This document is about arsenate reductase (ArsC) from Archaea as the target and a nanobody as the binder, each numbered in sequence along its own chain.
Target sequence: MKLYHNPRCSKSRQTLDLVNNESPEIVLYLKNPLSKQQIKDLITRLKDPISELIRWGDKEAPNKPEHIDSGVIIDILVENPKLMQRPILDNGKVAIICRPPEKSLDLF
Starting binder sequence: QVQLVESGGALVQPGGSLRLSCAASGFTSSDYLVRWYRQAPGKEREWVAGMLASEDYTSYEDSVKGRFTISRDDARNTVYLQMNSLKPEDTAVYYCNVWSDKEYWGQGTQVTVSS

Structure prediction before any mutation:
């Protein structure tokens, strides 16, 4: 079980508190950015719409394209890892964006 | 409208093979995410395999790696799941799932692995 975590994000910290007893692997994706292959893997298991992987409201985000496919998402996240939505909980079968943090409980 | 029709589910003995098909219609793009899910009796639906068509990339759940292979035939607009070395634990309804500009589901096809 992996938690994609940003310690500076309150929802990410709240999710860590909820799932801590499961001893998740903490992935500090801003310190060690995901590879292109790791982003592809995450997309294949993501239960949420893949367009929600991008923080479109961030000032560094590009204009949201009319058509958003996996290639667009991969390119954005390779170029700027801080645009990845967080937290994400991935148990190797399902990945979910834990917004609100209580969504993490669906993976137990 | 996009439609997904799964087929190929059957009763098979342990160690046997099946190939599931997911025929897609109504798509105008070859750039899509395809997934296979399964739901065993009394359990939640779980992801089995995924394919990023534009990236020529496939990924599998650990328990099916080396036994299951996802593939596609773009000319026929069809996705396949080849299932080899089937086990009783693979018994489930298998669902095709496609994401393009939104998410689409098929109705499912039953796979039963029993002697």
């Amino acid at each position: 079980m992996k938690l994609y975590h940003n310690p500076r994000c309150s929802k990410s910290r709240q999710t860590l508190d909820l799932v801590n007893n499961e001893s998740p692997e903490i992935v500090l994706y801003l310190k060690n950015p995901l590879s292109k292959q790791q982003i592809k893997d995450l997309i294949t298991r993501l239960k949420d719409p893949i367009s929600e992987l991008i923080r479109w409201g961030d000032k560094e985000a590009p204009n949201k394209p009319e058509h958003i496919d996996s290639g667009v998402i991969i390119d954005i996240l390779v170029e700027n890892p801080k645009l990845m939505q967080r937290p994400i909980l991935d148990n190797g079968k399902v990945a979910i964006i834990c917004r609100p943090p209580e969504k993490s409980l669906d993976l137990f | 409208q996009v439609q997904l029709v799964e087929s190929g589910g059957a009763l098979v003995q342990p160690g046997g093979s099946l190939r599931l098909s997911c025929a897609a219609s109504g798509f105008t793009s070859s750039d899509y995410l395809v997934r296979w899910y399964r739901q065993a009796p009394g359990k939640e639906r779980e992801w089995v395999a995924g394919m990023l068509a534009s990236e020529d990339y496939t990924s599998y759940e650990d328990s099916v790696k080396g036994r299951f292979t996802i593939s596609r035939d773009d000319a026929r607009n069809t996705v396949y799941l080849q299932m080899n070395s089937l086990k009783p634990e693979d018994t489930a309804v298998y669902y095709c799932n496609v994401w393009s500009d939104k998410e689409y589901w098929g109705q499912g096809t039953q796979v039963t692995v029993s002697s």
Every structure and every statement about binding here comes from computation, not from laboratory measurement.

Take the starting design as the current lead. What happens if two CDR2 residues change together, S54R and Y57T? This candidate is predicted to bind worse, so the lead stays as it is. In the lead, the binder's Y57 lies against the target's Q37, K40, D41 and T44 and hydrogen-bonds to D41, while S54 only grazes S70 and G71. Neither new side chain can be placed with confidence, so the new contacts can't be read. Threonine has no aromatic ring to cover that patch, which may be part of the cost, but the two changes aren't separated.

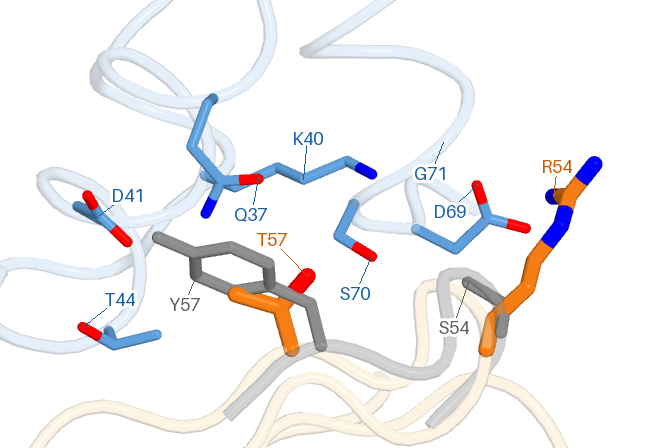
The changes S54R and Y57T, with the old side chains in gray, the new ones in orange and target residues including Q37, K40, D41, T44 and D69 in blue. Here and below, any dashes link polar atoms that lie close in one sampled model; the description keeps to bonds found in a majority of the models.

What if the same CDR2 tyrosine becomes phenylalanine instead, Y57F? Computed binding goes up by a large margin, and F57 is carried forward. The ring still covers the target's Q37, K40, D41 and T44; only the hydrogen bond to D41 is gone. A likely reading is that the hydroxyl costs more to bury than its bond returns. Elsewhere, the binder's W99 gains a hydrogen bond to the backbone of the target's I68, and R35 now rests on T44, while L52 lets go of T44.

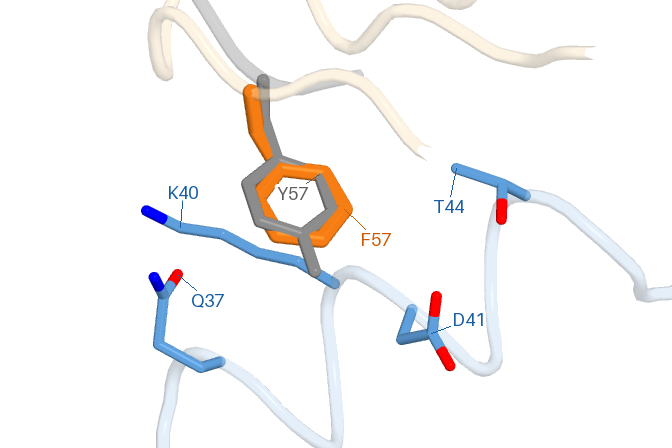
The change Y57F beside the target's Q37, K40, D41 and T44.

With F57 in place, how does the next candidate fare when CDR2 takes E55D and CDR3 takes S100N? It is superior by the score, again by a wide margin, and both changes join the current lead. D55 keeps the salt bridge that E55 made with the target's K40, though it gives up contact with K40's and I74's surfaces. N100 does little more than brush D69. The clearer gains are in CDR1: S29 now hydrogen-bonds to the target's D69, and D31, previously an uncomfortable like charge near D69, bonds to S70 and to the backbone of G71. Relief of that repulsion may explain the gain, but nothing shows which change brings it about.

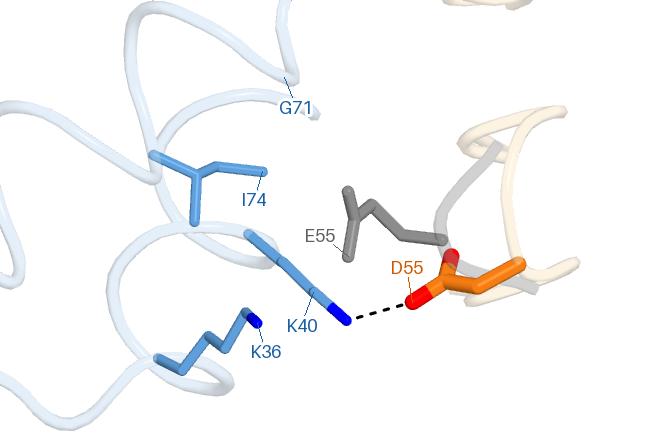
The change E55D, with the target's K36, K40, G71 and I74 drawn.

Can the large CDR3 tryptophan be replaced by a smaller greasy residue, W99L? This change is predicted to impair binding severely, and the lead is kept. W99 lies across the target's P49, I50 and S51 and hydrogen-bonds to the backbone of I68. L99 makes only glancing contact with L46, K47 and D48. Leucine is hydrophobic too, so the loss probably reflects the missing size and ring nitrogen. The CDR1 bonds to the target's D69, S70 and G71 also vanish, and a new salt bridge from the binder's E46 to K93 doesn't make up for it.

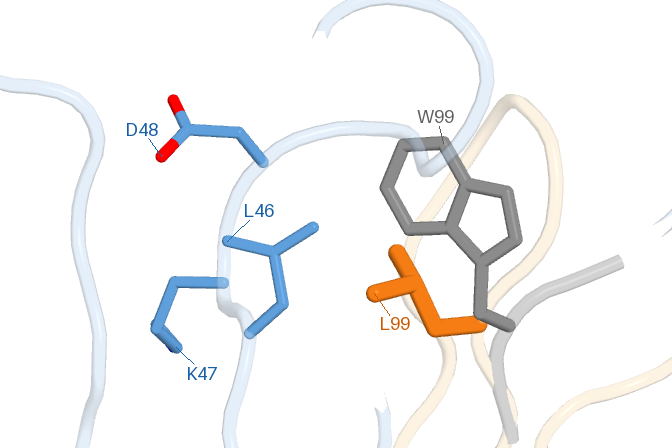
The change W99L, with the old binder laid onto the new pose and the target's L46, K47 and D48 drawn.

Does W99L do any better with a longer acid nearby, as in W99L plus D101E, both in CDR3? By the score it is far inferior to the current lead, which stays. L99 now rests on the target's D48 and P49, still short of what W99 covers. In the lead, D101 touches and hydrogen-bonds to H67, and its backbone bonds to D69; E101 bonds to S51 instead. W99L is already costly alone, so the outcome says little about E101 itself.

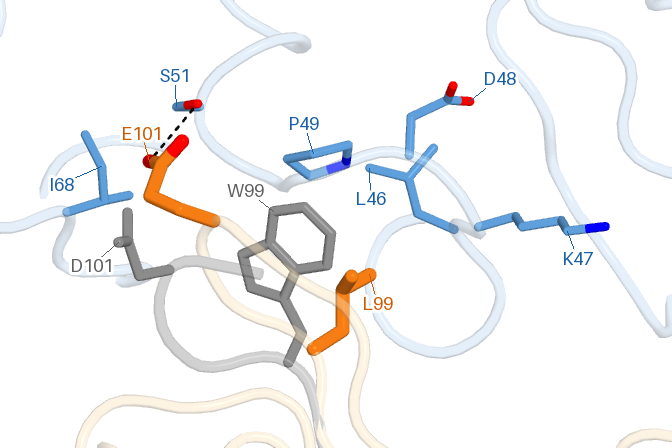
The changes W99L and D101E, with the old binder laid onto the new pose and target residues including D48, P49, S51 and I68 drawn.

What does trimming one carbon from a CDR1 side chain do, in L33V? It is predicted to diminish binding greatly, so L33 remains. The leucine fits against the target's T44 and I50, whereas V33 merely grazes I43, T44, I50 and S70. Valine is just as nonpolar, so the likely fault is lost reach. The binder's R35 picks up bonds to the backbones of I43 and T44, yet S29 loses D69, D31 loses the backbone of G71, and D31 again sits near the like-charged D69.

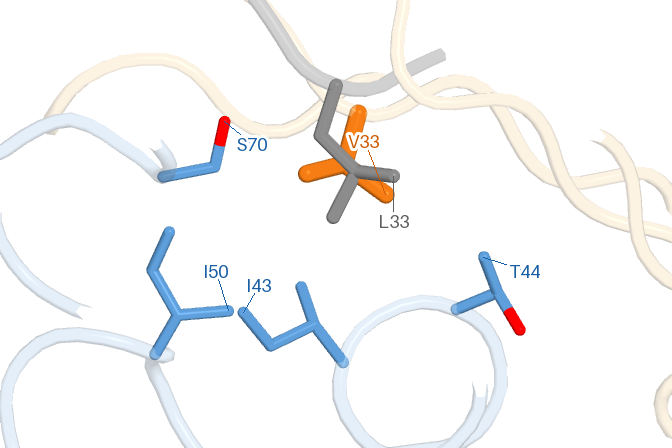
The change L33V beside the target's I43, T44, I50 and S70.

How about a small polar swap in CDR2, S54N? Computed binding goes down, though less steeply than for L33V, and the lead holds. Neither S54 nor N54 has a lasting contact with the target, so the position itself offers no direct explanation. What does shift is that the binder's D31 comes back near the target's D69, like charge facing like, which may account for some of the loss. D55 also gains contact with K40.

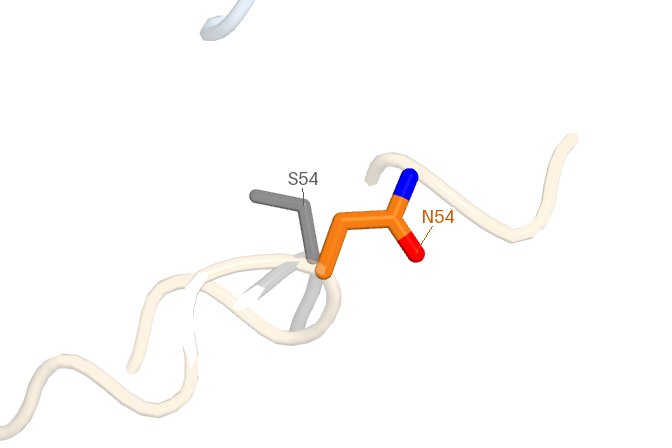
The change S54N, where no target residue is close enough to be drawn.

What if the CDR2 glycine becomes a large charged residue while CDR3 also changes, G50R with N100T? The candidate is predicted to bind much worse, and the current lead is unchanged. G50 lies just within reach of the target's T44, and N100 just within reach of D69. Neither replacement settles into a trustworthy position, so their contacts explain nothing. Arginine's bulk where there was no side chain is a plausible problem, but this pair alone can't prove it.

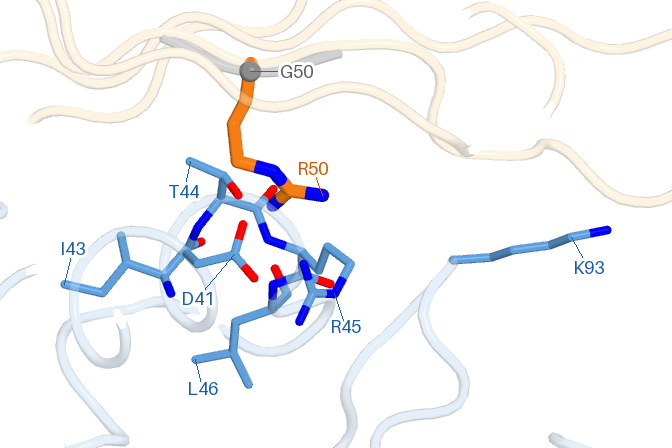
The change G50R, laid onto the earlier design's pose, with target residues including D41, I43, T44 and K93 drawn.

Would L33V in CDR1 work alongside D101E in CDR3? Computed binding falls a long way, and neither change is kept. V33 touches only the target's I43, missing T44 and I50. E101 still touches and hydrogen-bonds to H67, but the backbone bond to D69 is gone. Since L33V is just as damaging by itself, the shorter side chain is a sufficient explanation, and any effect of E101 stays hidden.

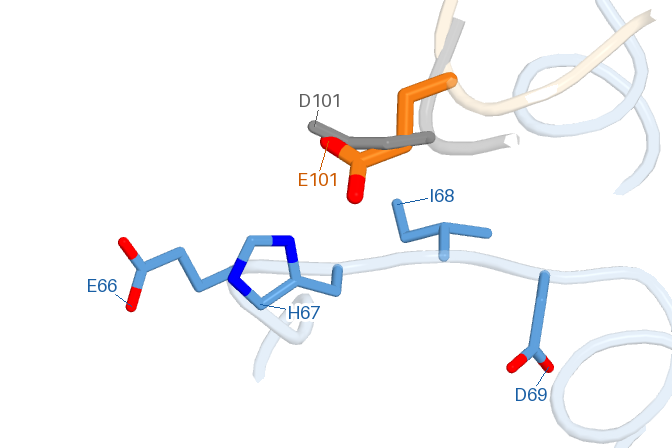
The change D101E, with the target's E66, H67, I68 and D69 drawn.

Can a branched, nonaromatic side chain stand in at CDR2, F57I? This is predicted to impair binding badly; F57 stays in the lead. F57 covers the target's Q37, K40, D41 and T44, while I57 has no reliably modelled position. Isoleucine is hydrophobic but has no flat ring, so the prediction suggests that greasiness alone isn't enough here.

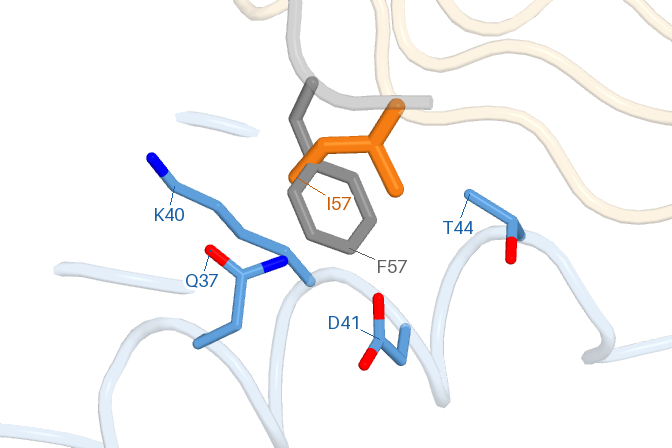
The change F57I beside the target's Q37, K40, D41 and T44.

What remains if the CDR3 tryptophan loses its side chain altogether, W99G? The result is far inferior by the score, and W99 is retained. All its contact with the target's P49, I50 and S51 disappears, as does the bond to I68's backbone. Glycine simply has nothing to fill the space. The binder's R35 and E46 find new polar partners in the target, at the backbones of I43 and T44 and at K93, but these don't compensate.

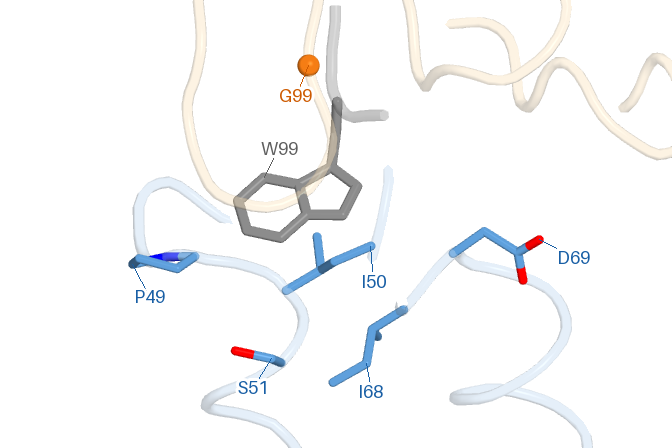
The change W99G, with the target's P49, I50, S51, I68 and D69 drawn.

What does reversing the charge in CDR3 do, with D101K? It is predicted to bind worse, a clear but not extreme loss, and the lead keeps D101. K101 still lies against the target's H67, and its backbone still bonds to D69, but the hydrogen bond to H67 is lost. So is S29's bond to D69. A positive side chain probably makes a poorer partner for H67 than the acid does.

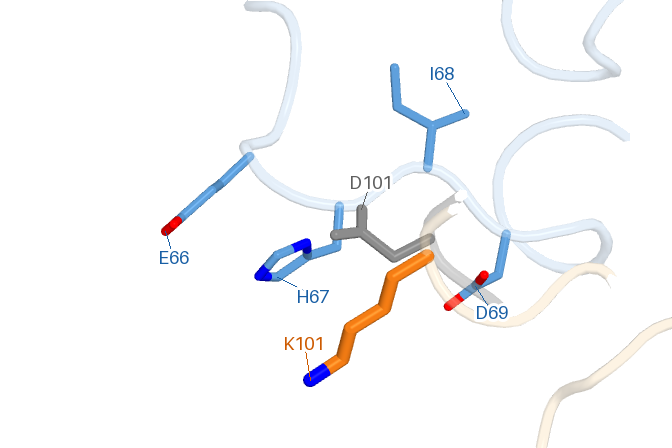
The change D101K beside the target's E66, H67, I68 and D69.

And G50R in CDR2 with nothing else altered? Computed binding drops sharply, so the glycine stays. R50 has no dependable position, and its contacts remain unknown. The change is harmful in the predictions even without N100T, which fits the idea that a bulky charged side chain is poorly accommodated beside the target's T44.

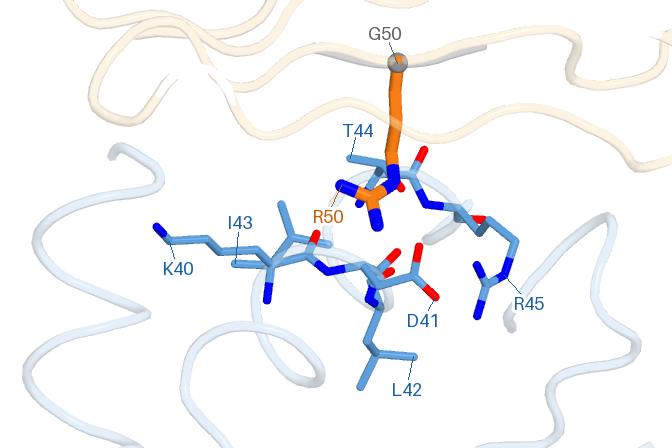
The change G50R, laid onto the earlier design's pose, with target residues including K40, D41, I43 and T44 drawn.

Suppose CDR2 takes two changes, L52Q and F57Y, the second restoring the original tyrosine. How does this candidate do? It is predicted to bind far worse, and the lead stands. The whole binder shifts: Q52 loses L52's contact with the target's K40, and Y57 is left grazing D106, far from its former patch. Polar glutamine is a weaker match than leucine for a packing role, but the shift has no single proven cause.

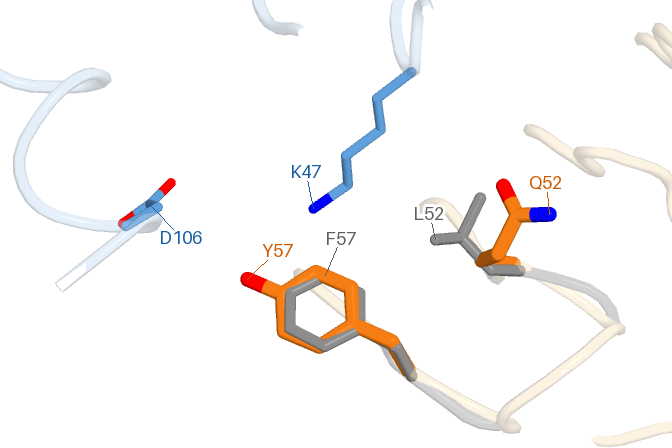
The changes L52Q and F57Y, with the old binder laid onto the new pose and the target's K47 and D106 drawn.

Does L33V in CDR1 fare differently when S54N in CDR2 comes with it? Computed binding again goes down steeply, and neither is carried forward. V33 reaches the target's I43 but not T44 or I50, and N54 finds no steady partner. D31 is back near D69, and D101's backbone loses its bond there. Each change is unfavorable alone, L33V more so, and the shortened side chain again looks like the larger problem.

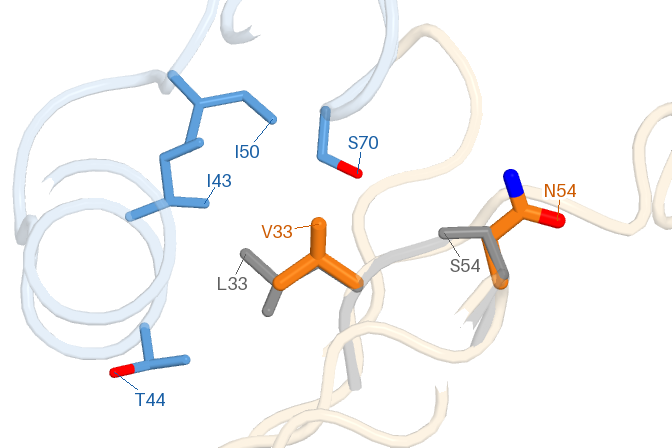
The changes L33V and S54N, with the target's I43, T44, I50 and S70 drawn.

Finally, what if two hydrophobic residues turn polar, L33T in CDR1 and W99E in CDR3? The pair is predicted to diminish binding greatly, leaving the lead untouched. T33 only skims the target's I43, I50 and S70. E99 lies against I50 and bonds to its backbone, but misses P49, S51 and I68. Polar or charged groups suit this greasy contact poorly, though the two effects can't be divided.

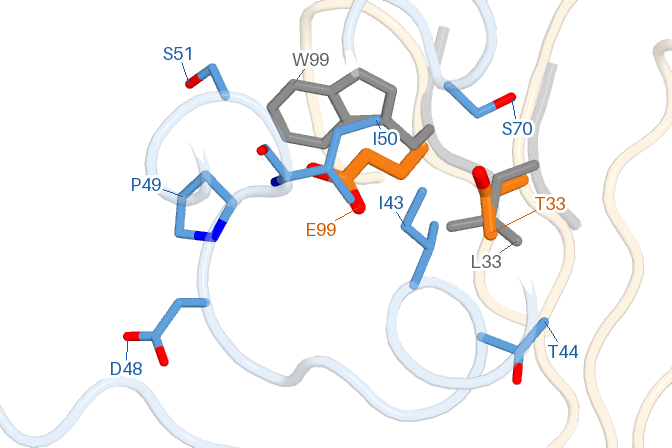
The changes L33T and W99E, with target residues including I43, T44, P49, I50 and S51 drawn.

The overall best is therefore the starting design with Y57F, E55D and S100N, which is predicted to bind far better than the start.
Final binder sequence: QVQLVESGGALVQPGGSLRLSCAASGFTSSDYLVRWYRQAPGKEREWVAGMLASDDFTSYEDSVKGRFTISRDDARNTVYLQMNSLKPEDTAVYYCNVWNDKEYWGQGTQVTVSS

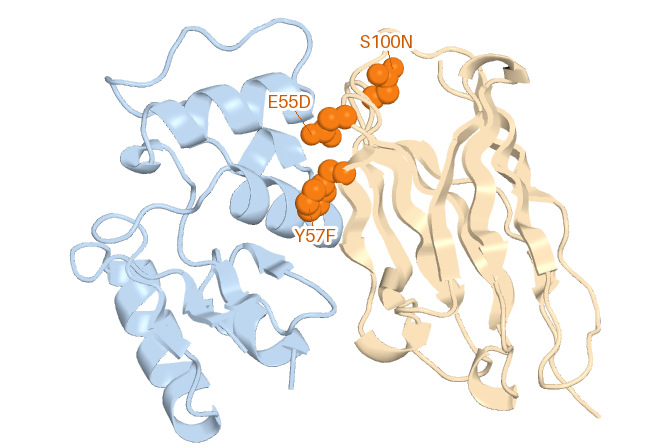
The whole final complex, with the target pale blue, the binder pale orange and the side chains that differ from the start shown as orange spheres.

What does this target want from a binder? The predictions favor a large aromatic side chain at binder position 99, lying over the target's P49, I50 and S51 and bonding to I68's backbone; leucine and glycine both fail there, and glutamate fails in company with L33T. At position 57 they favor phenylalanine over the patch formed by Q37, K40, D41 and T44. Tyrosine is weaker in the direct comparison, and isoleucine is much weaker.

Position 33 calls for leucine, long enough to meet T44 and I50: valine falls short every time, and threonine does so in its one paired test. Position 50 is best left as glycine. An acid at 55 pairs with K40, and the shorter aspartate belongs to the best design, though its benefit is never separated from that of N100. Aspartate at 101 suits H67 better than lysine; glutamate is tried only beside harmful changes, so its own worth is open. Serine at 54 is preferred to asparagine, for reasons the contacts leave mostly unclear.

What to avoid, then, is shrinking or charging the hydrophobic contacts, adding bulk at 50, and letting the binder's D31 drift back toward the target's D69. That last clash recurs in several weaker candidates, though not all, so it is a warning sign rather than a proven cause.